# Reading a minibinder interface on AP4A hydrolase

A phenylalanine on a strand of the target, AP4A hydrolase from the Microgenomates group, offered its aromatic ring to a 74-residue minibinder. Together with a nearby isoleucine, it formed a hydrophobic patch in a site that also held tyrosines, serines and charged residues.

Target sequence: MKQALSAGGVAYKQDPTGIVWLLIKPRPSIDFPKERYQLPKGLIEEGEGVAEAALREVKEETGIMATIKQKVSESKYIYTYEGERVFKIVSYFLMEYVSGQPTENSEVEKVMWLSYPEAYERLTYSSDKQILKKAQGDSNQLLTTNGPGR

Starting binder: QLSFEERLLEFIREIKEKMEKNDPGRIDLSDEQWDFFMLVKEEYRKGNSPVKAVLQGFKDAAGKFILEAIKSNQ

Predicted structure:
Amino acid sequence: MKQALSAGGVAYKQDPTGIVWLLIKPRPSIDFPKERYQLPKGLIEEGEGVAEAALREVKEETGIMATIKQKVSESKYIYTYEGERVFKIVSYFLMEYVSGQPTENSEVEKVMWLSYPEAYERLTYSSDKQILKKAQGDSNQLLTTNGPGR
Amino acid sequence: QLSFEERLLEFIREIKEKMEKNDPGRIDLSDEQWDFFMLVKEEYRKGNSPVKAVLQGFKDAAGKFILEAIKSNQ
């Protein structure tokens, strides 16, 4: 059995209308034929640090450059790939937008900035919703303790 | 107080419920469910007869999923 170790980001941007969160819509595949919405993530490469992988995957999947604020949590699940059960652990990091524009690609059909309520409802998997919920709380704490004029 | 086998039966039912609500190819686990699954996998590897009997007695998709996941890492 293969254990897939991945890293991803829960990226936010401060917008005049409020805080918005970065989601993707991956293209359907044989093992995941249904429409789904996720946080950006991907496999950690050999010799790569977990945080380094998270930043790389966010940039690759979304076109967004960000800076890590802190680790949020991990999601854990079992899925089928080519007839085999795969154990996956994804480490997620809270990220603040730095630069870039949403850029779709061969693996990602749509890249979106959404308000928290919209992002929460749009996410397909309950573990991703829980990761976003924690990230929202973490970001709120950082912004209230570090920002003048809050 | 749940015995190991009682918790295992409960876990199988939890997986069945998730399979009905999620993409059938992906089953999200809580931290507690993940930790318990790792214990089940270890007991199966050790040859624990009650654990094997429970898992082998289920013919539904949830039992098959769990058994396949355990064996695929062997």
């Amino acid at each position: 059995m293969k254990q897939a170790l991945s890293a991803g980001g829960v990226a936010y941007k401060q917008d005049p209308t409020g805080i918005v969160w970065l989601l993707i819509k991956p293209r359907p595949s044989i093992d995941f034929p249904k429409e789904r919405y996720q946080l950006p993530k991907g496999l950690i490469e050999e010799g790569e640090g977990v945080a380094e992988a998270a930043l790389r995957e966010v940039k690759e999947e979304t076109g967004i450059m960000a800076t890590i604020k802190q680790k949020v949590s991990e999601s854990k699940y079992i899925y089928t790939y080519e007839g085999e059960r795969v154990f996956k652990i994804v480490s997620y990091f809270l990220m603040e937008y730095v630069s870039g524009q949403p850029t779709e690609n061969s693996e990602v059909e749509k890249v979106m900035w959404l308000s928290y309520p919209e992002a929460y409802e749009r996410l397909t998997y309950s573990s991703d919703k829980q990761i976003l919920k924690k990230a929202q709380g973490d970001s709120n704490q950082l912004l209230t303790t570090n920002g003048p004029g809050r | 107080q749940l015995s190991f086998e009682e918790r295992l039966l409960e876990f199988i039912r939890e997986i069945k419920e998730k399979m009905e609500k999620n993409d059938p190819g992906r089953i999200d686990l809580s931290d507690e469910q993940w930790d318990f699954f790792m214990l089940v996998k270890e007991e199966y590897r050790k040859g624990n007869s009650p654990v094997k009997a429970v898992l082998q007695g289920f013919k539904d998709a949830a039992g098959k999923f769990i058994l396949e996941a355990i064996k695929s890492n062997q």

Every structure and outcome described here was computed, and none was confirmed by experiment. The binder's short strand and its flanking loops made backbone hydrogen bonds with target Lys76, Ile78 and Thr80, while its second and fourth helices covered target Ile78 and Phe87. Each variant carried two replacements in the binder and was compared with the best design so far, initially the starting design. Replacements were carried forward only where stated.

## The binder's strand and helices

The first variant had tyrosine in place of Phe37, which had rested against target Ile78 and Phe87, and glutamate in place of Ser72, which had hydrogen-bonded to the backbone of target Arg85. Predicted binding was reduced. The binder could not be placed reliably, so its new contacts were unknown, but an added hydroxyl may have suited the hydrophobic patch poorly.

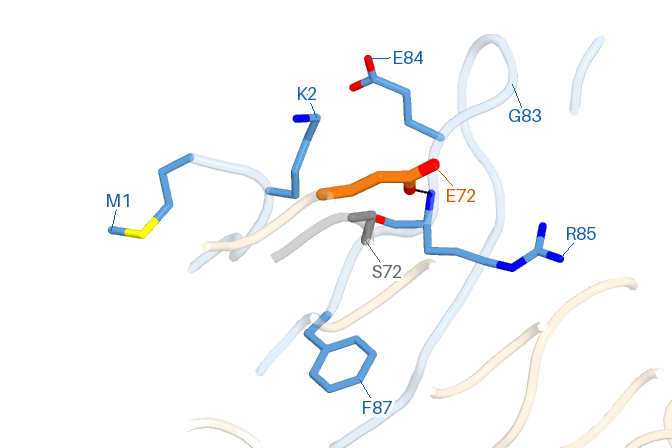
Glutamate (orange) in place of binder Ser72 (gray), with target residues in blue, including Glu84, Arg85 and Phe87. In every panel, a dashed line is a polar contact in that particular model; a bond that most other predictions lack is treated as absent in the text.

Next came methionine in place of Ile27, a strand residue whose backbone had paired with target Ile78, and tyrosine in place of Asn73, which had grazed target Met1. Predicted affinity was lower, and the arrangement of the complex was uncertain. Methionine lacks the beta branching that favors strands, which could have loosened the pairing.

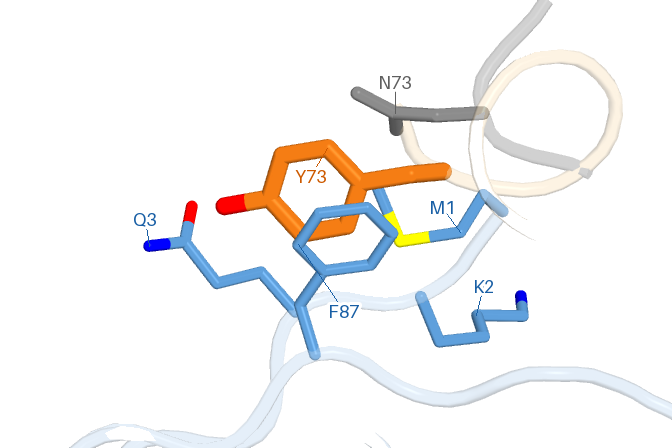
Tyrosine in place of binder Asn73, overlaid on the earlier pose with target Met1, Lys2 and Gln3.

On the fourth helix, histidine went in place of Phe65 and methionine in place of Glu68. The phenylalanine had lain against target Ile78 and Arg85, and the glutamate had formed a salt bridge with that arginine. The result was weaker predicted binding, with no dependable pose. Giving up hydrophobic cover and a complementary charge together was a plausible cause.

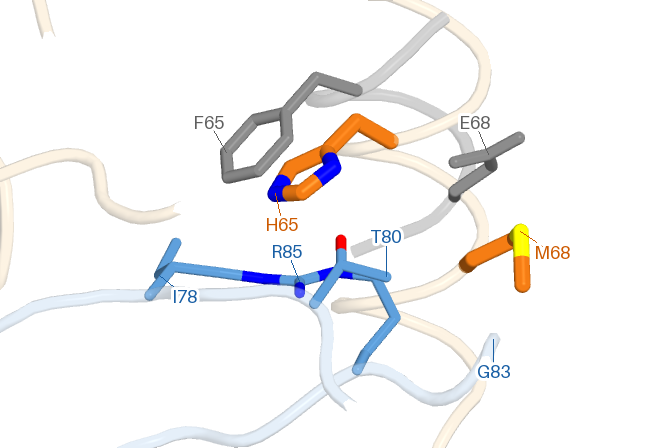
Histidine and methionine in place of binder Phe65 and Glu68, with target Ile78 and Arg85.

Valine in place of Arg26 was paired with phenylalanine in place of Ser72, the backbone partner of target Arg85. From the binder's strand, Arg26 had touched target Tyr77 and Tyr125, hydrogen-bonded to Ser127 and formed a salt bridge with Asp128. Predicted binding was greatly reduced. No trustworthy complex emerged, though a short, uncharged valine seemed unlikely to supply the arginine's reach or polar bonds.

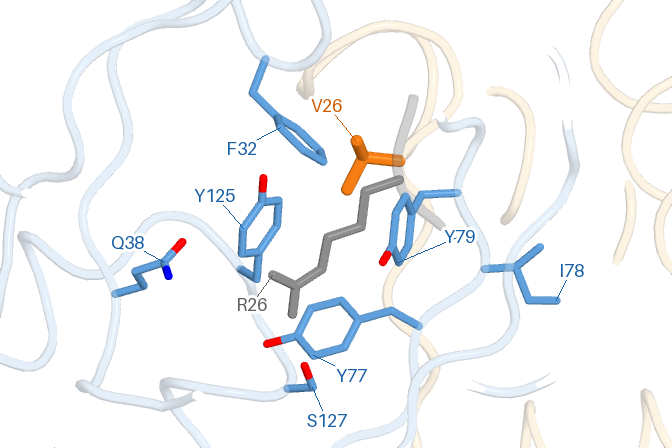
Valine in place of binder Arg26, with target Tyr77, Tyr125 and Ser127.

Another variant put isoleucine in place of Leu29 and alanine in place of Ser72, removing the hydroxyl that had bonded to target Arg85. The leucine, just past the strand, had leaned on target Ile78 and shared a backbone hydrogen bond with target Lys76. Predicted affinity was lower, and the binder's position was unresolved. Either the leucine's exact shape or the serine's hydrogen bond may have mattered.

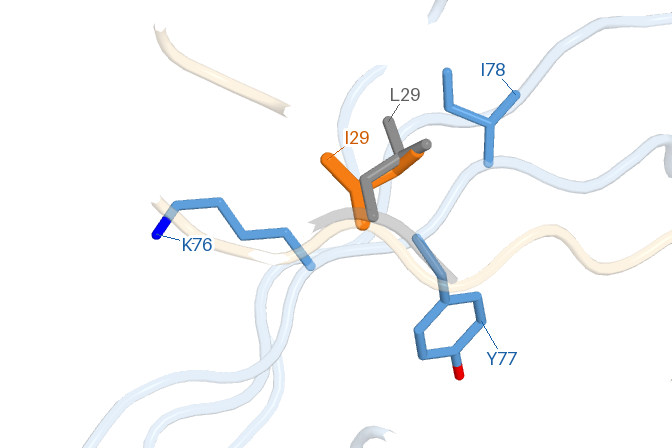
Isoleucine in place of binder Leu29, with target Lys76, Tyr77 and Ile78.

Alanine in place of Leu29 and glutamate in place of Phe65 changed two side chains that had both contacted target Ile78. Predicted binding was much weaker. Without a reliable structure the cause could only be inferred: the pair probably stripped nonpolar cover from that isoleucine while bringing a charge close to it.

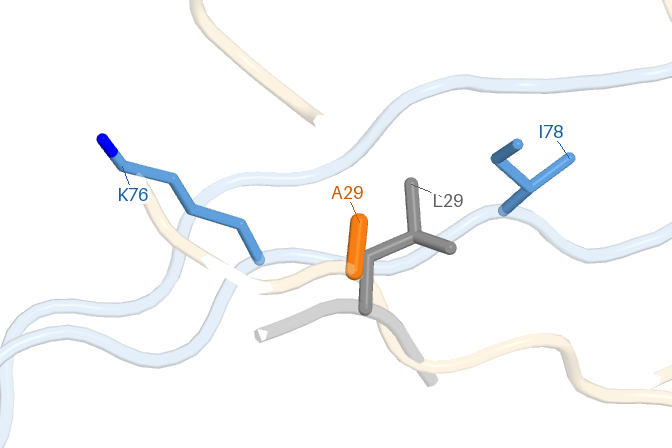
Alanine in place of binder Leu29, with target Lys76 and Ile78.

Phenylalanine in place of Asp23 came with lysine in place of Asp28. The former aspartate had only brushed target Phe32 and Tyr125, whereas the latter had hydrogen-bonded to both the side chain and backbone of target Ser127. This pair gave far lower predicted affinity and no settled pose. Lysine cannot accept hydrogen bonds as a carboxylate does, which may have accounted for part of the loss.

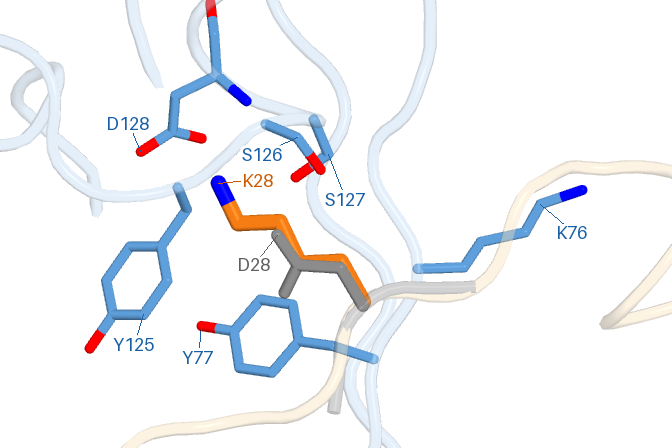
Lysine in place of binder Asp28, overlaid on the earlier pose with target Ser126, Ser127 and Asp128.

## The binder's tail and the hydrophobic patch

In the tail, leucine went in place of Ser72 and methionine in place of Gln74. The serine had bonded to the backbone of target Arg85, and the glutamine had made glancing contact with target Met1. Predicted binding was reduced, and the new contacts could not be read with confidence. Nonpolar side chains may have been a poor exchange beside the target's polar backbone.

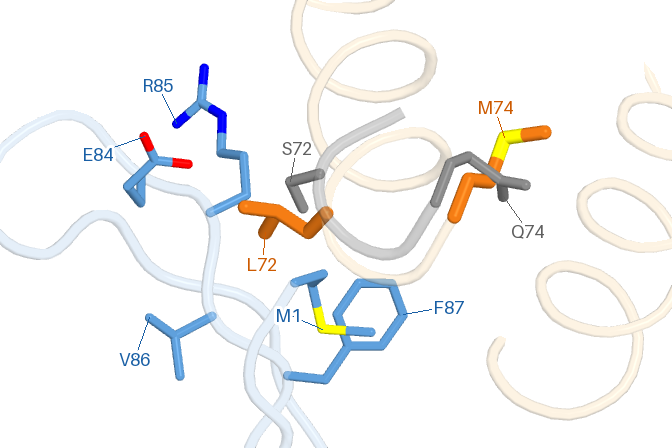
Leucine and methionine in place of binder Ser72 and Gln74, overlaid on the earlier pose with target Met1, Glu84 and Arg85.

Valine in place of Ile27 was combined with alanine in place of Phe37. The isoleucine had paired with the backbone of target Ile78, and the phenylalanine had reached from the second helix to target Ile78 and Phe87. Predicted binding was greatly improved, and this became the best design so far, with both replacements carried forward.

Val27 kept the backbone bond, and Ala37 touched only target Phe87. Elsewhere, binder Asp28 gained a hydrogen bond to target Ser126, and binder Trp34 gained contact with target Lys88. Smaller side chains may have let the binder settle more closely, an idea consistent with the earlier loss when position 37 held tyrosine. Neither replacement was tested alone, however, so the credit could not be divided.

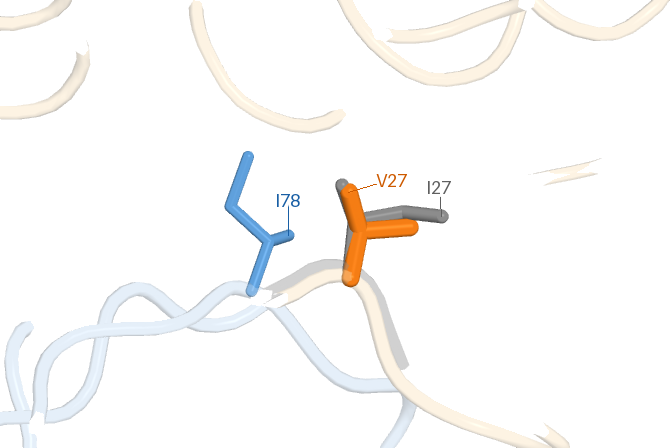
Valine in place of binder Ile27, with target Ile78.

## The target's tyrosines and nearby strands

Tryptophan was tried in place of Arg26, with asparagine in place of Met38. The arginine had by now contacted target Tyr77, Tyr79 and Tyr125 while bonding to Ser127 and Asp128, and the methionine had rested on target Phe87. Predicted affinity was much lower, with no credible placement of the binder. Loss of the salt bridge and a polar amide beside the phenylalanine were both possible causes.

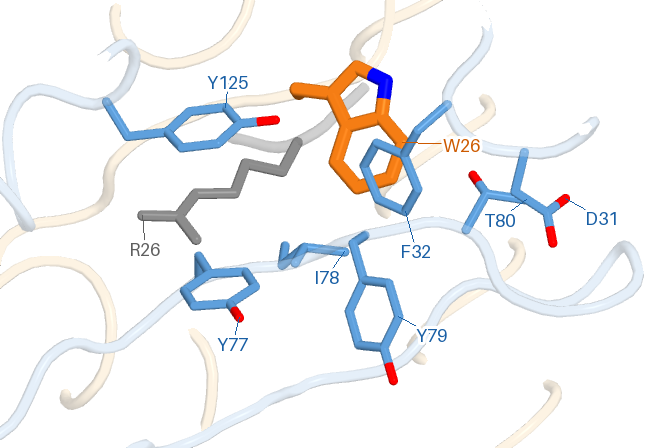
Tryptophan in place of binder Arg26, overlaid on the earlier pose with target Tyr77, Tyr79 and Tyr125.

The next variant had glutamine in place of Asp23, which had touched target Tyr125, and serine in place of Leu29, the partner of target Lys76 and Ile78. Predicted binding was sharply reduced, and the pose was uncertain. Like alanine before it, serine was probably too small to cover the isoleucine, although the glutamine could have contributed.

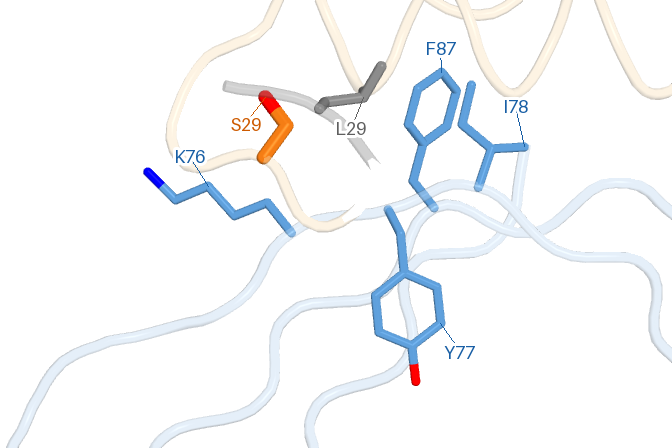
Serine in place of binder Leu29, overlaid on the earlier pose with target Lys76 and Ile78.

Phenylalanine in place of Arg26, amid the target's tyrosines, was joined by tyrosine in place of Gln74, which had lacked a lasting contact. Weaker predicted binding followed. Phe26 still met target Tyr77 and Tyr125, and Tyr74 reached target Glu84 and Val86, but the arginine's polar bonds were gone and binder Asp28 lost a hydrogen bond to target Ser127. An aromatic ring apparently did only part of the arginine's work.

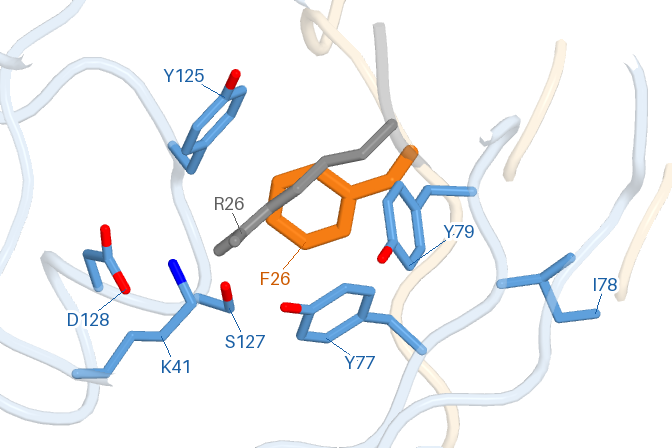
Phenylalanine in place of binder Arg26, with target Tyr77, Tyr125, Ser127 and Asp128.

## Around target Arg85 and Phe87

Leucine in place of Ser72 returned, this time with asparagine in place of Gln74. In the best design so far, the serine had only skimmed target Glu84 and Arg85, and the glutamine had no regular partner. Predicted affinity was lower. Leu72 lay against target Glu84, Asn74 stayed free, and binder Asn73 picked up target Lys2 and Phe87. These added contacts did not explain the decline.

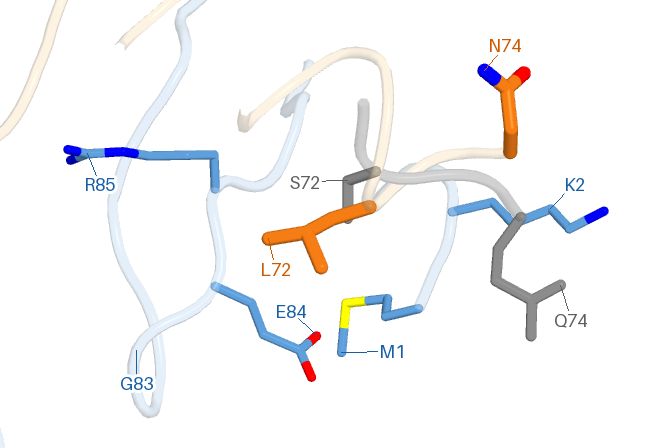
Leucine and asparagine in place of binder Ser72 and Gln74, with target Lys2, Glu84 and Arg85.

Phenylalanine then went in place of Leu29 and glutamine in place of Ala69. Both original residues had touched target Ile78, and the alanine had also fitted against target Arg85 and Phe87. Predicted binding was far weaker, and no reliable pose was found. Larger side chains may have overfilled the space around the isoleucine.

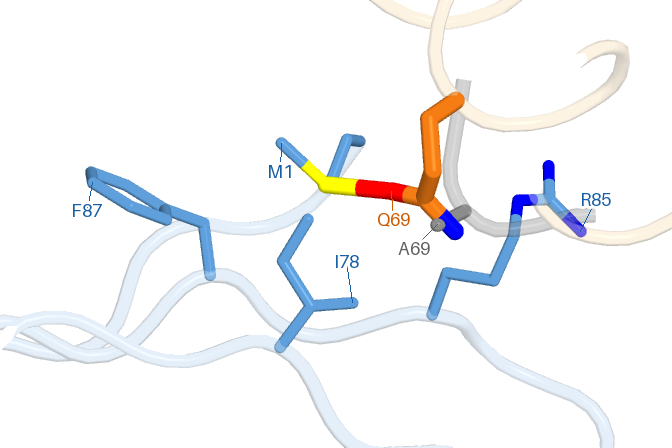
Glutamine in place of binder Ala69, with target Ile78, Arg85 and Phe87.

Histidine in place of Lys41, which had contacted target Met1, accompanied valine in place of Glu68, the salt-bridge partner of target Arg85. The outcome was a large reduction in predicted binding. The binder shifted on the target, with His41 still against Met1 and Val68 only just reaching Glu84. The lost salt bridge may have helped to hold the fourth helix in position.

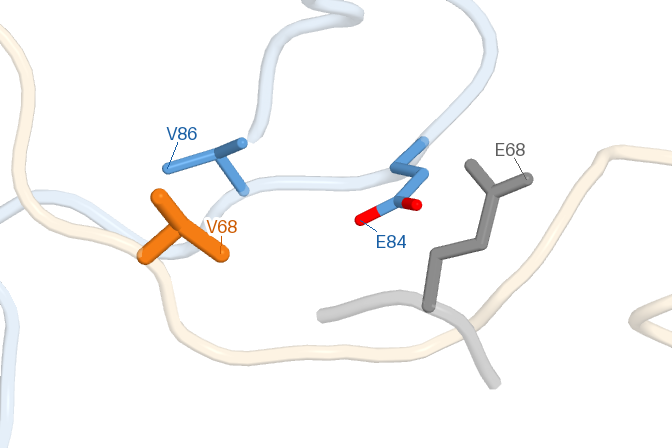
Valine in place of binder Glu68, with the earlier binder overlaid on the new pose and target Glu84 and Val86 drawn.

On the second helix, leucine went in place of Met38 and arginine in place of Lys41, residues that had touched target Phe87 and Met1, respectively. Predicted binding was essentially unchanged, and neither replacement was kept. Both new side chains lay against target Phe87. Preserving hydrophobic character at one position and positive charge at the other probably made the exchange tolerable.

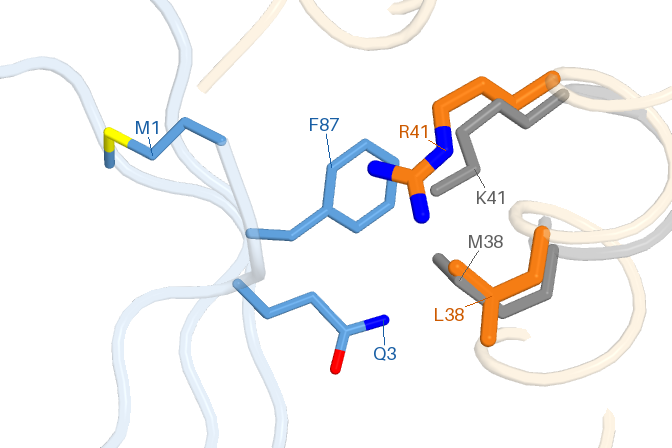
Leucine and arginine in place of binder Met38 and Lys41, with target Met1, Gln3 and Phe87.

## The loop before the binder's strand

Valine in place of Leu9, in the first helix, came with phenylalanine in place of Pro24, in the loop. Neither original residue had made steady contact with the target. Predicted affinity was higher, and both replacements passed into the new best design so far.

Phe24 settled against target Thr124 and Tyr125 and made a backbone hydrogen bond to the tyrosine, while binder Asp23 gained a salt bridge with target Lys34. Exchanging proline for phenylalanine frees the backbone and adds a broad ring, which plausibly extended the interface. Val9 still had no steady partner, though an effect through the binder's fold could not be excluded.

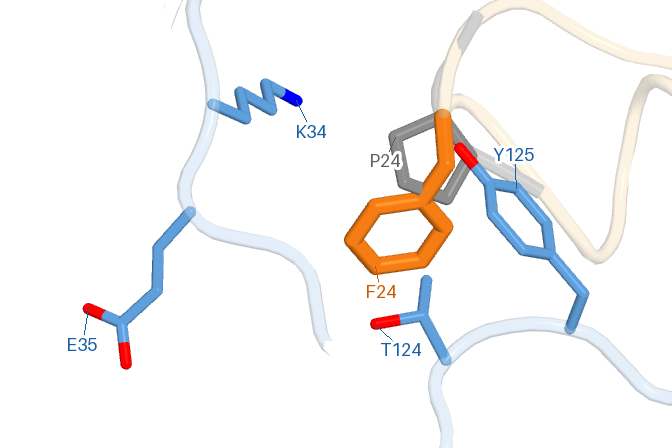
Phenylalanine in place of binder Pro24, with target Lys34, Thr124 and Tyr125.

Phenylalanine in place of Arg13, a first-helix residue with no lasting target contact, was paired with asparagine in place of Gly25, which had lightly touched target Phe32, Tyr79 and Thr80. Predicted binding was reduced. Asn25 bonded to the backbones of target Asp31 and Thr80, and both it and binder Arg26 contacted target Phe32. However, binder Asp23 lost its salt bridge, and binder Phe24 lost its contact with target Thr124 and its bond to Tyr125. The loop seemed to have gained new contacts at the expense of existing ones.

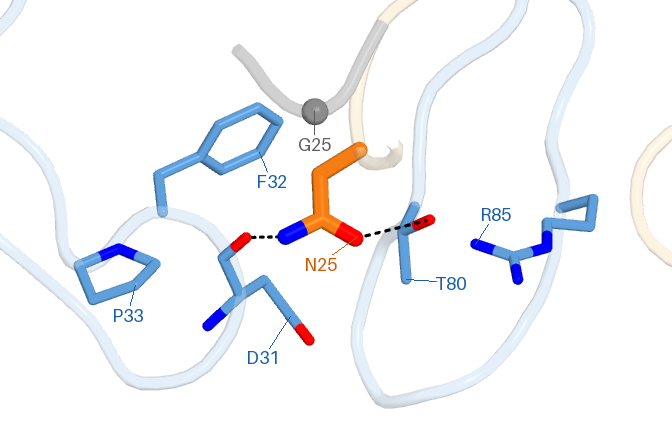
Asparagine in place of binder Gly25, with target Asp31, Phe32 and Thr80.

Glutamate in place of Asp23 and lysine in place of Glu68 changed the salt-bridge partners of target Lys34 and Arg85, respectively. Predicted binding was weaker. Glu23 scarcely met Lys34, although binder Phe24 now touched it. Lys68 bonded to the backbone of target Gly83 but set its positive charge beside Arg85. Two lost salt bridges and the added repulsion probably outweighed the new contacts.

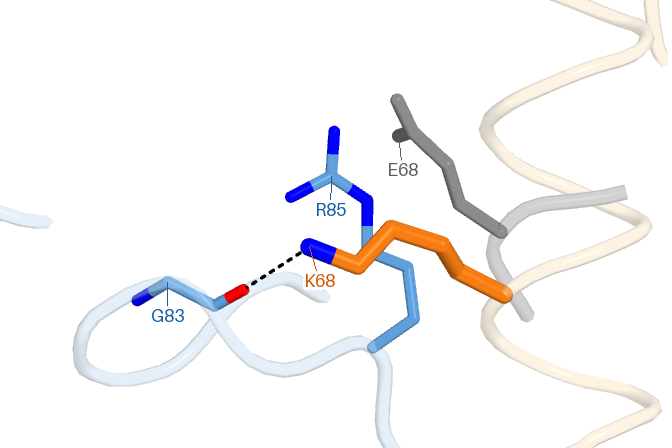
Lysine in place of binder Glu68, with target Gly83 and Arg85.

## The interface as a whole

The best design overall had valine in place of Leu9, phenylalanine in place of Pro24, valine in place of Ile27 and alanine in place of Phe37. Its predicted binding was much stronger than that of the starting design, and its interface was modelled with confidence.

Final binder: QLSFEERLVEFIREIKEKMEKNDFGRVDLSDEQWDFAMLVKEEYRKGNSPVKAVLQGFKDAAGKFILEAIKSNQ

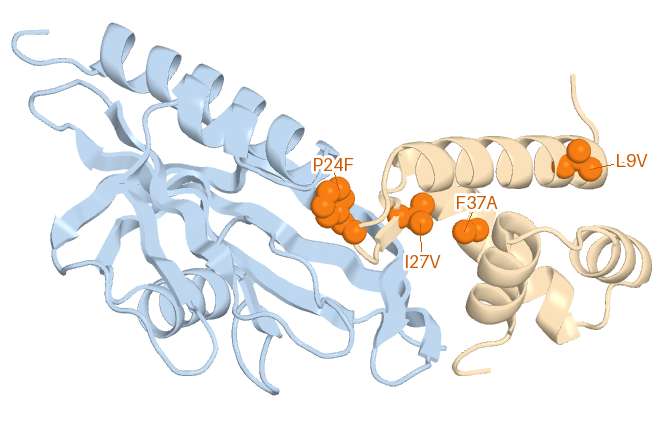
The whole final complex, with the target in pale blue, the binder in pale orange and the side chains that differ from the start as orange spheres.

Because replacements came in pairs, preferences at single positions remained inferences. Along the binder's strand, the predictions favored arginine at 26 for the target's tyrosines and Asp128, a compact, beta-branched valine at 27 for pairing with target Ile78, and aspartate at 28 for target Ser126 and Ser127. In the preceding loop, they favored aspartate at 23 facing target Lys34, an aromatic ring at 24 against target Tyr125, and glycine at 25.

Over target Ile78 and Phe87, the favored binder surface was hydrophobic and closely sized: leucine at 29, phenylalanine at 65, alanines at 37 and 69, and methionine or leucine at 38. Binder Trp34 on this patch and binder Asp31 opposite target Lys76 were present in both the starting and final interfaces but were never varied. Target Arg85 was best matched by glutamate at 68 and serine at 72.

The predictions argued against removing or reversing the paired charges, reshaping binder Leu29, putting polar groups on the hydrophobic patch, and adding bulk at binder positions 37, 69 or 72.